# Fitting a minibinder to the helices of a PilT domain protein

A protein surface that mixes aromatic, aliphatic and charged side chains poses an awkward problem. A binder has to shield the greasy groups from water without stranding the charges beside them. The target here, a PilT domain protein from the Microgenomates group, has such a surface, and the binder is 65 residues long.

Target sequence: MEDKSKPIFVDSGALIALYVKNDQYHKEALAFWKNAKEEKLKFLTSNFIFDEATTWMLYKGGKEMSVDFGEYILSNSDILPIKLILPEDEKTAWELFKKLPVEVSYTDCTSFGLMKRLDLVHAFTFDKHFIQAGFQAQPP

Starting binder: MRRLLTRAELERRAERLRARYGVGDEDTERGRRLAARFSREEYERAKREFERYEAQIRMIDVLQN

Co-folded model of the target and the binder:
Amino acid sequence: MEDKSKPIFVDSGALIALYVKNDQYHKEALAFWKNAKEEKLKFLTSNFIFDEATTWMLYKGGKEMSVDFGEYILSNSDILPIKLILPEDEKTAWELFKKLPVEVSYTDCTSFGLMKRLDLVHAFTFDKHFIQAGFQAQPP
Amino acid sequence: MRRLLTRAELERRAERLRARYGVGDEDTERGRRLAARFSREEYERAKREFERYEAQIRMIDVLQN
């Protein structure tokens, strides 16, 4: 938490872990979120993450659950703003996608592009690819 | 967003399903007796709806409290 003035980027796995009781990271995700709110840390995510998370929820939990999930995210933009992935982020994402030695999704690369543009260091994620791309995963 | 129910309304809806169908109480004799009054299809539908309300209550606690 060395850079408390910068928002923490939230990926789809973290959002799913918060919402889905039976997710293997559910308890860890809740503990991190509660602690981060007590420390007054800020969060953000992206429209590509929103797409990925709602799509996952649709296929695993059905339309009604996915809509419920999406409505809570959209109605709480003060707590978790959704940033747009810009054309410059997609250019960065494509170069990263070509360069990275591991199997990293294009959506992950858009997250990395956004984080680079906003000078973010920390991600709320359980995905090792954020560490491999040079970011700091929270919880550690 | 005008579709969101309050925590209290979600709790009441979840409780009505629990009291009628035994969803959420499967480990108790009373819950099993309630569930046995319904077809598997009716029970599973009620269980999915119950879990939907429970998930929303959790998210309210995460995001809004």

All structures and binding outcomes below are model predictions and should not be taken as experimental findings. Each mutant carries a few swaps in the binder and is compared with the current lead, the best design up to that point. We begin with a design that the model cannot confidently place on the target.

## The binder's third helix

The first mutant, R3K/L4N/L63I, ranks lower than the start. Two swaps fall in the binder's N-terminal loop and one near the end of its third helix. Neither design has a dependable pose, so contacts cannot explain the difference.

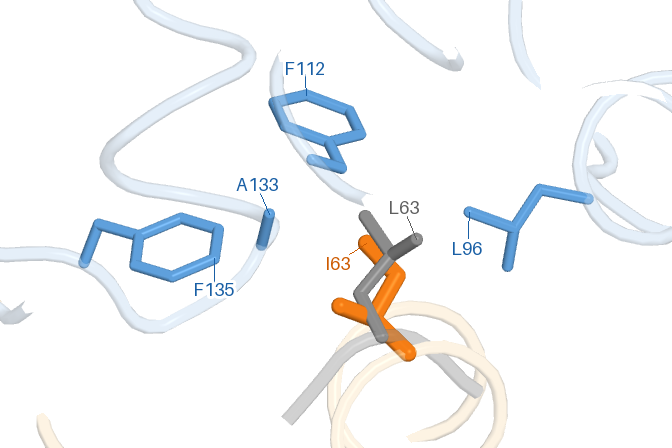
With the old binder laid onto the new pose, L63I appears by the target's Leu96, Phe112 and Phe135, with the old side chain gray, the new one orange and target residues blue. Each close-up shows one of several predicted models, with close polar atoms joined by dashes; a bond that most other predictions lack is treated as absent in the text.

R52K/Q56D/M59F comes out far ahead in the prediction and becomes the current lead. The third helix now has a defined seat. Its Phe59 nestles among the target's Tyr19, Phe69, Tyr72 and Ile73, where a rigid ring plausibly fits better than flexible methionine. Its Lys52 lies along the target's Glu64 and Met65 and forms a salt bridge with Asp68. The binder's Asp56 hydrogen-bonds to Tyr19 and rests on Tyr72, though it sits close to the like charge of Asp68. The three swaps arrive together and share the credit.

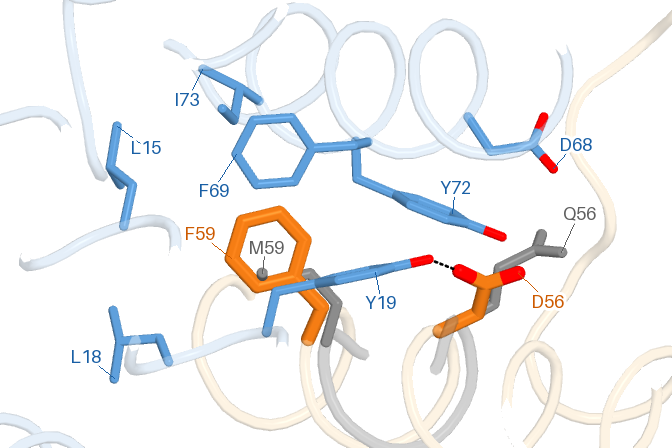
M59F and Q56D are shown with the target's Tyr19, Asp68, Phe69, Tyr72 and Ile73.

L63K/Q64L is far inferior by the score. In the current lead, the binder's Leu63 leans on the target's Tyr72 and Asn76, while its Gln64 only grazes Asn76. The mutant has no reliable pose, perhaps because a charge now replaces a hydrophobic contact.

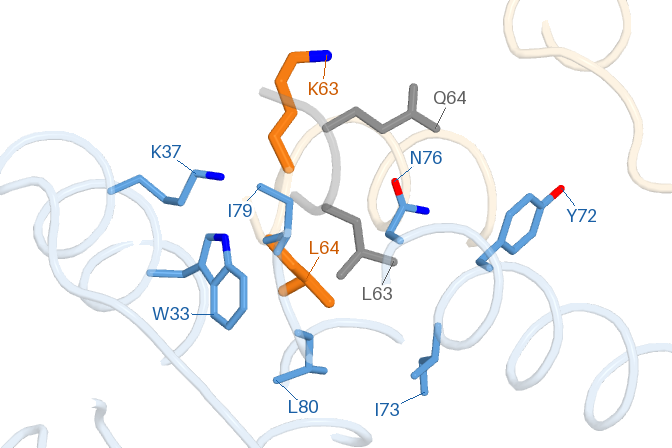
L63K and Q64L are laid onto the earlier design's pose, near the target's Trp33, Tyr72 and Asn76.

R58I/V62I ranks higher and takes over as the current lead. The binder's Arg58 had hydrogen-bonded to the backbone of the target's Tyr19 and touched Lys21 and His26, whereas Ile58 just brushes Leu18, His26 and Leu30. The binder's Ile62 keeps valine's contacts with Leu18 and Trp33, including a backbone hydrogen bond with the latter.

Elsewhere, the binder's Glu54 gains a salt bridge with the target's Lys21, and its Leu63 reaches Trp33. Removing arginine's positive charge may free Lys21 to pair up, and the larger Ile62 may add packing, but neither swap is tested alone.

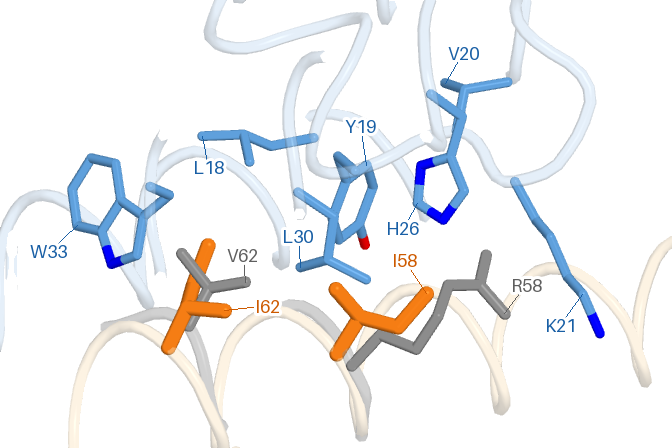
V62I and R58I are shown with the target's Leu18, Lys21, His26, Leu30 and Trp33.

## The N-terminal loop and the helix tip

With R2W/L63F, the binder is much less likely to bind, by the model. Its Arg2 had formed salt bridges with the target's Glu64 and Asp68, and its Leu63 had touched Trp33, Tyr72 and Asn76. Tryptophan cannot pair with acids, and phenylalanine needs more room than leucine. With no trustworthy pose, this mutant cannot tell us which matters.

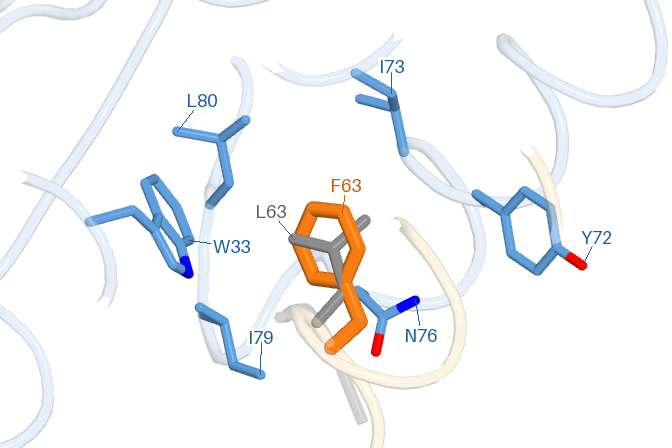
L63F is shown near the target's Trp33, Tyr72, Asn76, Ile79 and Leu80.

L4Y/K52R falls far behind in the prediction. The binder's Leu4 had lain against the target's Asp68, Glu71 and Tyr72, next to the patch held by Lys52. Arginine restores the starting residue and keeps the charge, yet the model loses the pose. Either lysine's shape matters or tyrosine is too bulky for the loop's spot.

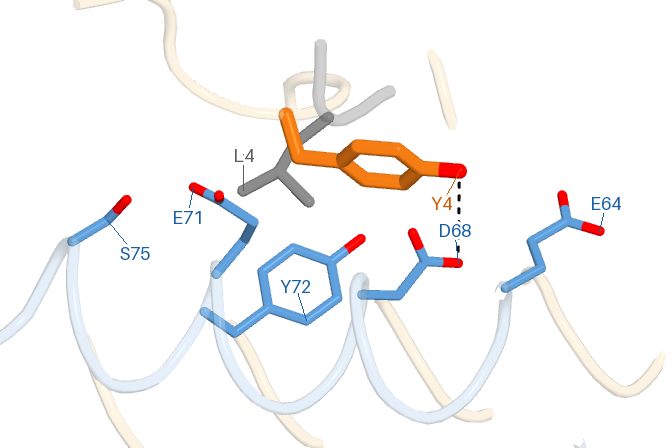
L4Y is shown beside the target's Asp68, Glu71 and Tyr72.

The mutant L4V/K52Q/Q64R also ranks far lower, with no settled pose. In the binder, valine shortens the side chain at position 4, glutamine removes the charge that paired with the target's Asp68, and arginine replaces a residue at the fringe of Tyr72 and Asn76. Any of these could contribute.

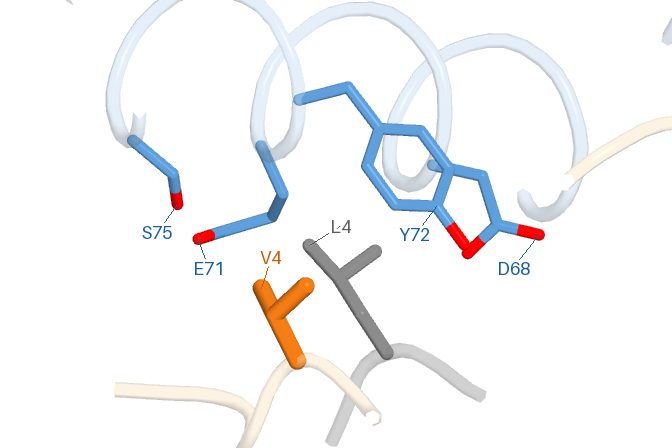
L4V is shown with the target's Asp68, Glu71, Tyr72 and Ser75.

F38H/L63F is superior by the score, and both swaps pass into the current lead. The binder's position 38, in a loop, has no consistent target contact before or after. Its Phe63 keeps leucine's contacts with the target's Trp33, Tyr72 and Asn76 and extends to Ile79 and Leu80. That wider hydrophobic footprint is the likeliest explanation, though His38 could act indirectly.

The result casts suspicion on R2W in the earlier pairing. Still, the binder's Arg2 loses its salt bridge with Asp68 here, so that bond alone seems not to explain the earlier drop.

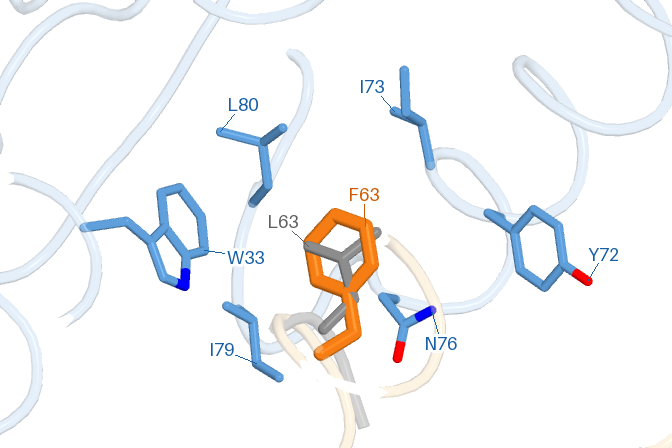
L63F is shown among the target's Trp33, Tyr72, Asn76, Ile79 and Leu80.

## Around the target's tyrosines

The model rates L5M/F59Y much less likely to bind. The binder's Leu5 only skims the target's Tyr72, but its Phe59 is surrounded by Leu18, Tyr19, Phe69, Tyr72 and Ile73. Tyrosine would push a hydroxyl into that largely nonpolar pocket, which may be why no dependable pose emerges.

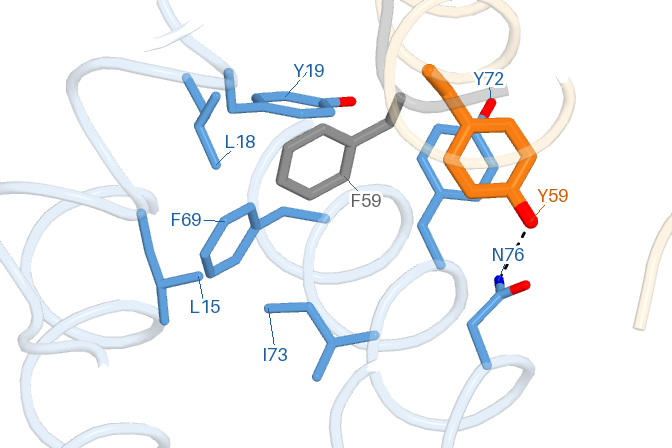
F59Y is shown with the target's Leu18, Tyr19, Phe69, Tyr72 and Ile73.

R2L/L4F/F59N comes out far behind in the prediction and cannot be placed reliably. The binder's Arg2 has no lasting contact to lose by now. Phenylalanine enlarges its position 4, and small, polar asparagine would leave much of the pocket around position 59 empty.

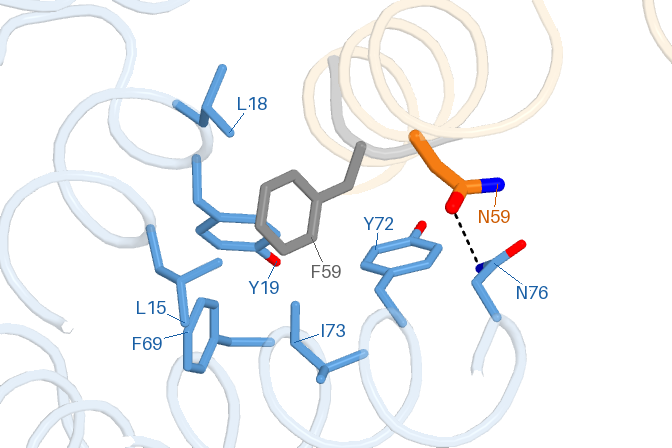
F59N is shown near the target's Leu18, Tyr19, Phe69, Tyr72 and Ile73.

For L5A/D56R, the ranking is far lower. On paper, arginine at the binder's position 56 should turn repulsion from the target's Asp68 into attraction, yet the pose dissolves. Aspartate's short reach and hydrogen bond to Tyr19 may be worth more than charge matching, although trimming the binder's Leu5 could also play a part.

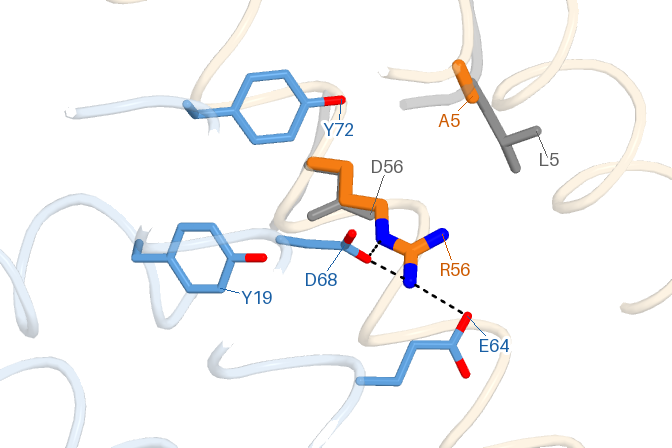
D56R and L5A are shown with the target's Tyr19, Glu64, Asp68 and Tyr72.

L4H/F63E is inferior by the score, and by a wide margin. Both swaps make a hydrophobic binder contact polar, and no firm pose remains. Glutamate would bring a charge to the target's Trp33, Ile79 and Leu80, echoing the earlier lysine at position 63.

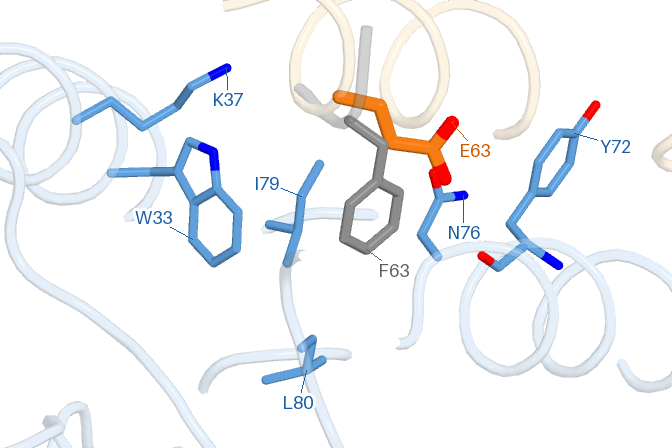
F63E is laid onto the earlier design's pose, by the target's Trp33, Tyr72, Ile79 and Leu80.

## Along the contact face of the third helix

I60W/I62E lands far behind in the prediction, without a credible pose. The binder's Ile60 had rested on the target's Tyr72. Its Ile62 had covered Leu18 and Trp33, with backbone hydrogen bonds involving Trp33 and Lys37. Tryptophan may crowd the first site, while glutamate would be costly to strip of water at the second.

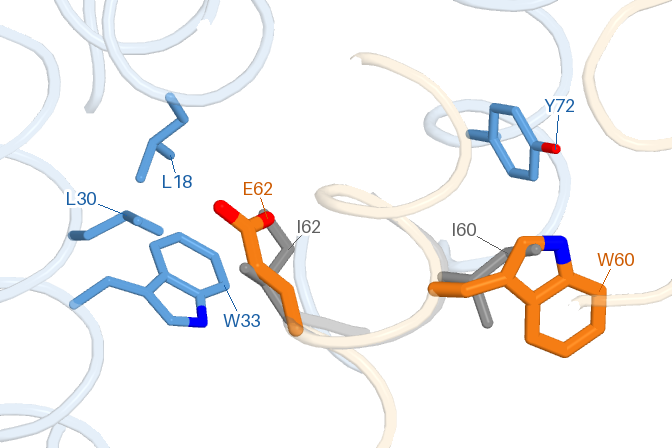
I62E and I60W are laid onto the earlier design's pose, with the target's Leu18, Leu30, Trp33 and Tyr72.

By the model, I58L/F59H is much less likely to bind, and its placement is uncertain. Leucine is a mild change to the binder's contact with the target's His26. Histidine is the stronger suspect, since it offers the pocket at position 59 a smaller, more polar ring.

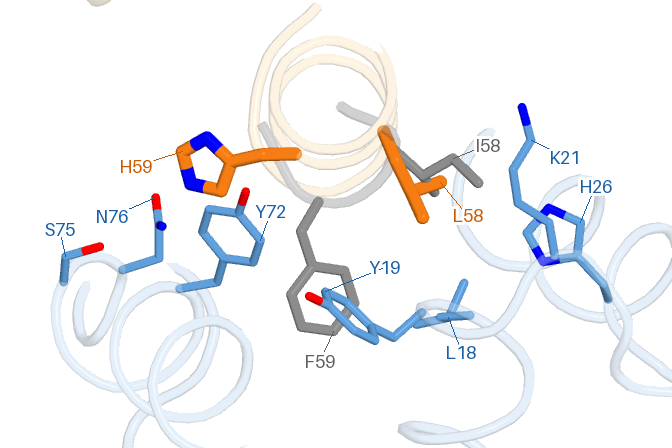
F59H and I58L are shown with the target's Leu18, Tyr19, His26 and Tyr72.

K52Y/D56F ranks far lower. The binder gives up the side chains that formed the salt bridge with the target's Asp68 and the hydrogen bond to Tyr19, and no reliable pose survives. Aromatic bulk seems a poor substitute along this acidic edge.

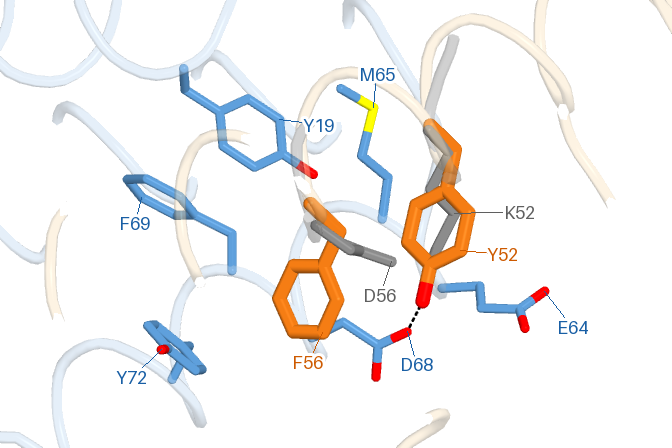
K52Y and D56F are shown near the target's Tyr19, Glu64, Met65, Asp68 and Tyr72.

I60E/F63L comes out behind in the prediction, though it holds its pose. The binder's Glu60 still touches the target's Tyr72, but its Leu63 falls short of Ile79 and Leu80. The binder's Arg2 regains a salt bridge with Asp68, and its Asp56 adds contact with Asp68 and a backbone hydrogen bond with Tyr72, while its Lys52 packs less against Asp68. The decline fits the idea that phenylalanine's reach helps, though Glu60 may share the blame.

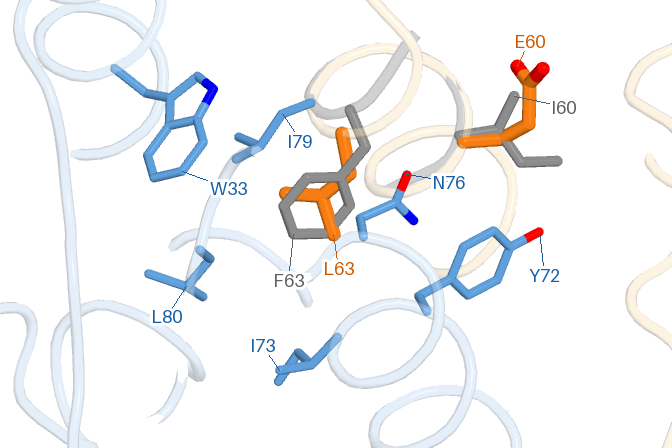
F63L and I60E are shown with the target's Trp33, Tyr72, Ile79 and Leu80.

K52L/E54P proves far inferior by the score. It removes the binder's salt bridges with the target's Asp68 and Lys21 at once, and proline may also distort the helix. The model finds no convincing pose.

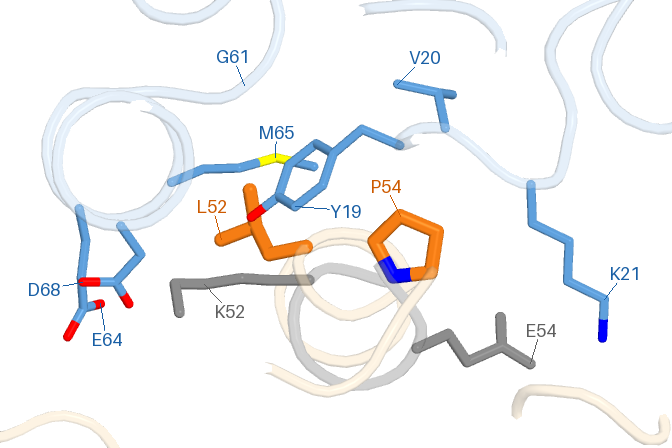
K52L and E54P are laid onto the earlier design's pose, near the target's Lys21, Glu64, Met65 and Asp68.

L4I/F59L ranks far lower and has no secure pose. Both binder positions stay hydrophobic, so shape is the probable issue. Leucine lacks the broad, flat face that Phe59 presents to the target's aromatic rings, and isoleucine branches differently against Asp68, Glu71 and Tyr72.

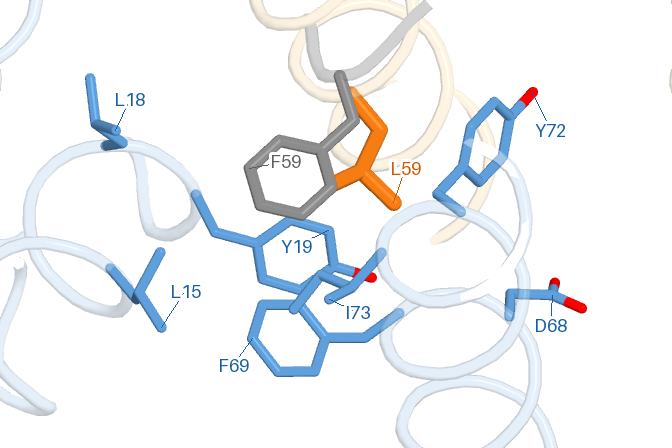
F59L is shown with the target's Leu18, Tyr19, Phe69, Tyr72 and Ile73.

## What this target wants

The best design overall carries F38H/R52K/Q56D/R58I/M59F/V62I/L63F. It ranks far higher than the start and has a confidently predicted interface.

Final binder: MRRLLTRAELERRAERLRARYGVGDEDTERGRRLAARHSREEYERAKREFEKYEADIIFIDIFQN

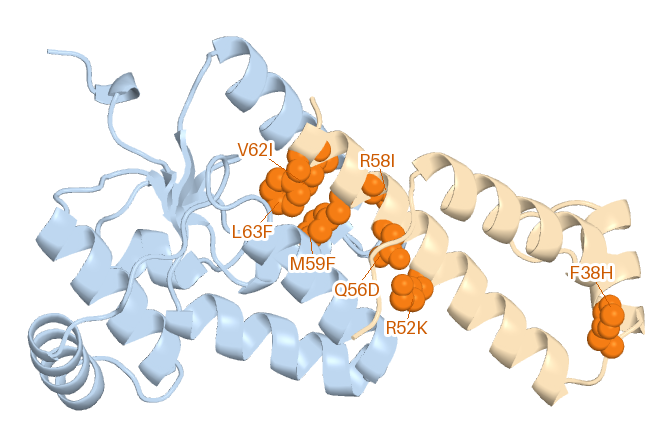
The whole complex is shown with the target pale blue, the binder pale orange and the side chains that differ from the start as orange spheres.

The predictions favor a helix with a hydrophobic middle and a few polar anchors, though swaps made in groups leave each preference an inference. At the center, they favor the binder's Phe59 against the target's Leu18, Tyr19, Phe69, Tyr72 and Ile73. Mutants with methionine, tyrosine, asparagine, histidine or leucine there all lack a dependable pose. They also favor the binder's Phe63, which spans Trp33 to Leu80, and its Ile62 against Leu18 and Trp33. Isoleucines at binder positions 58 and 60 touch His26 and Tyr72, and its Ala55 sits on Tyr19.

Around that core, the favored pairings are the binder's Lys52 with the target's Asp68, its Glu54 with Lys21 and its Asp56 with Tyr19. In the loop, no mutant that replaces the binder's Leu4 comes out ahead. The predictions argue against charges at binder positions 62 and 63, large side chains at 56, and assuming that a similar residue will do at 4, 52 or 59.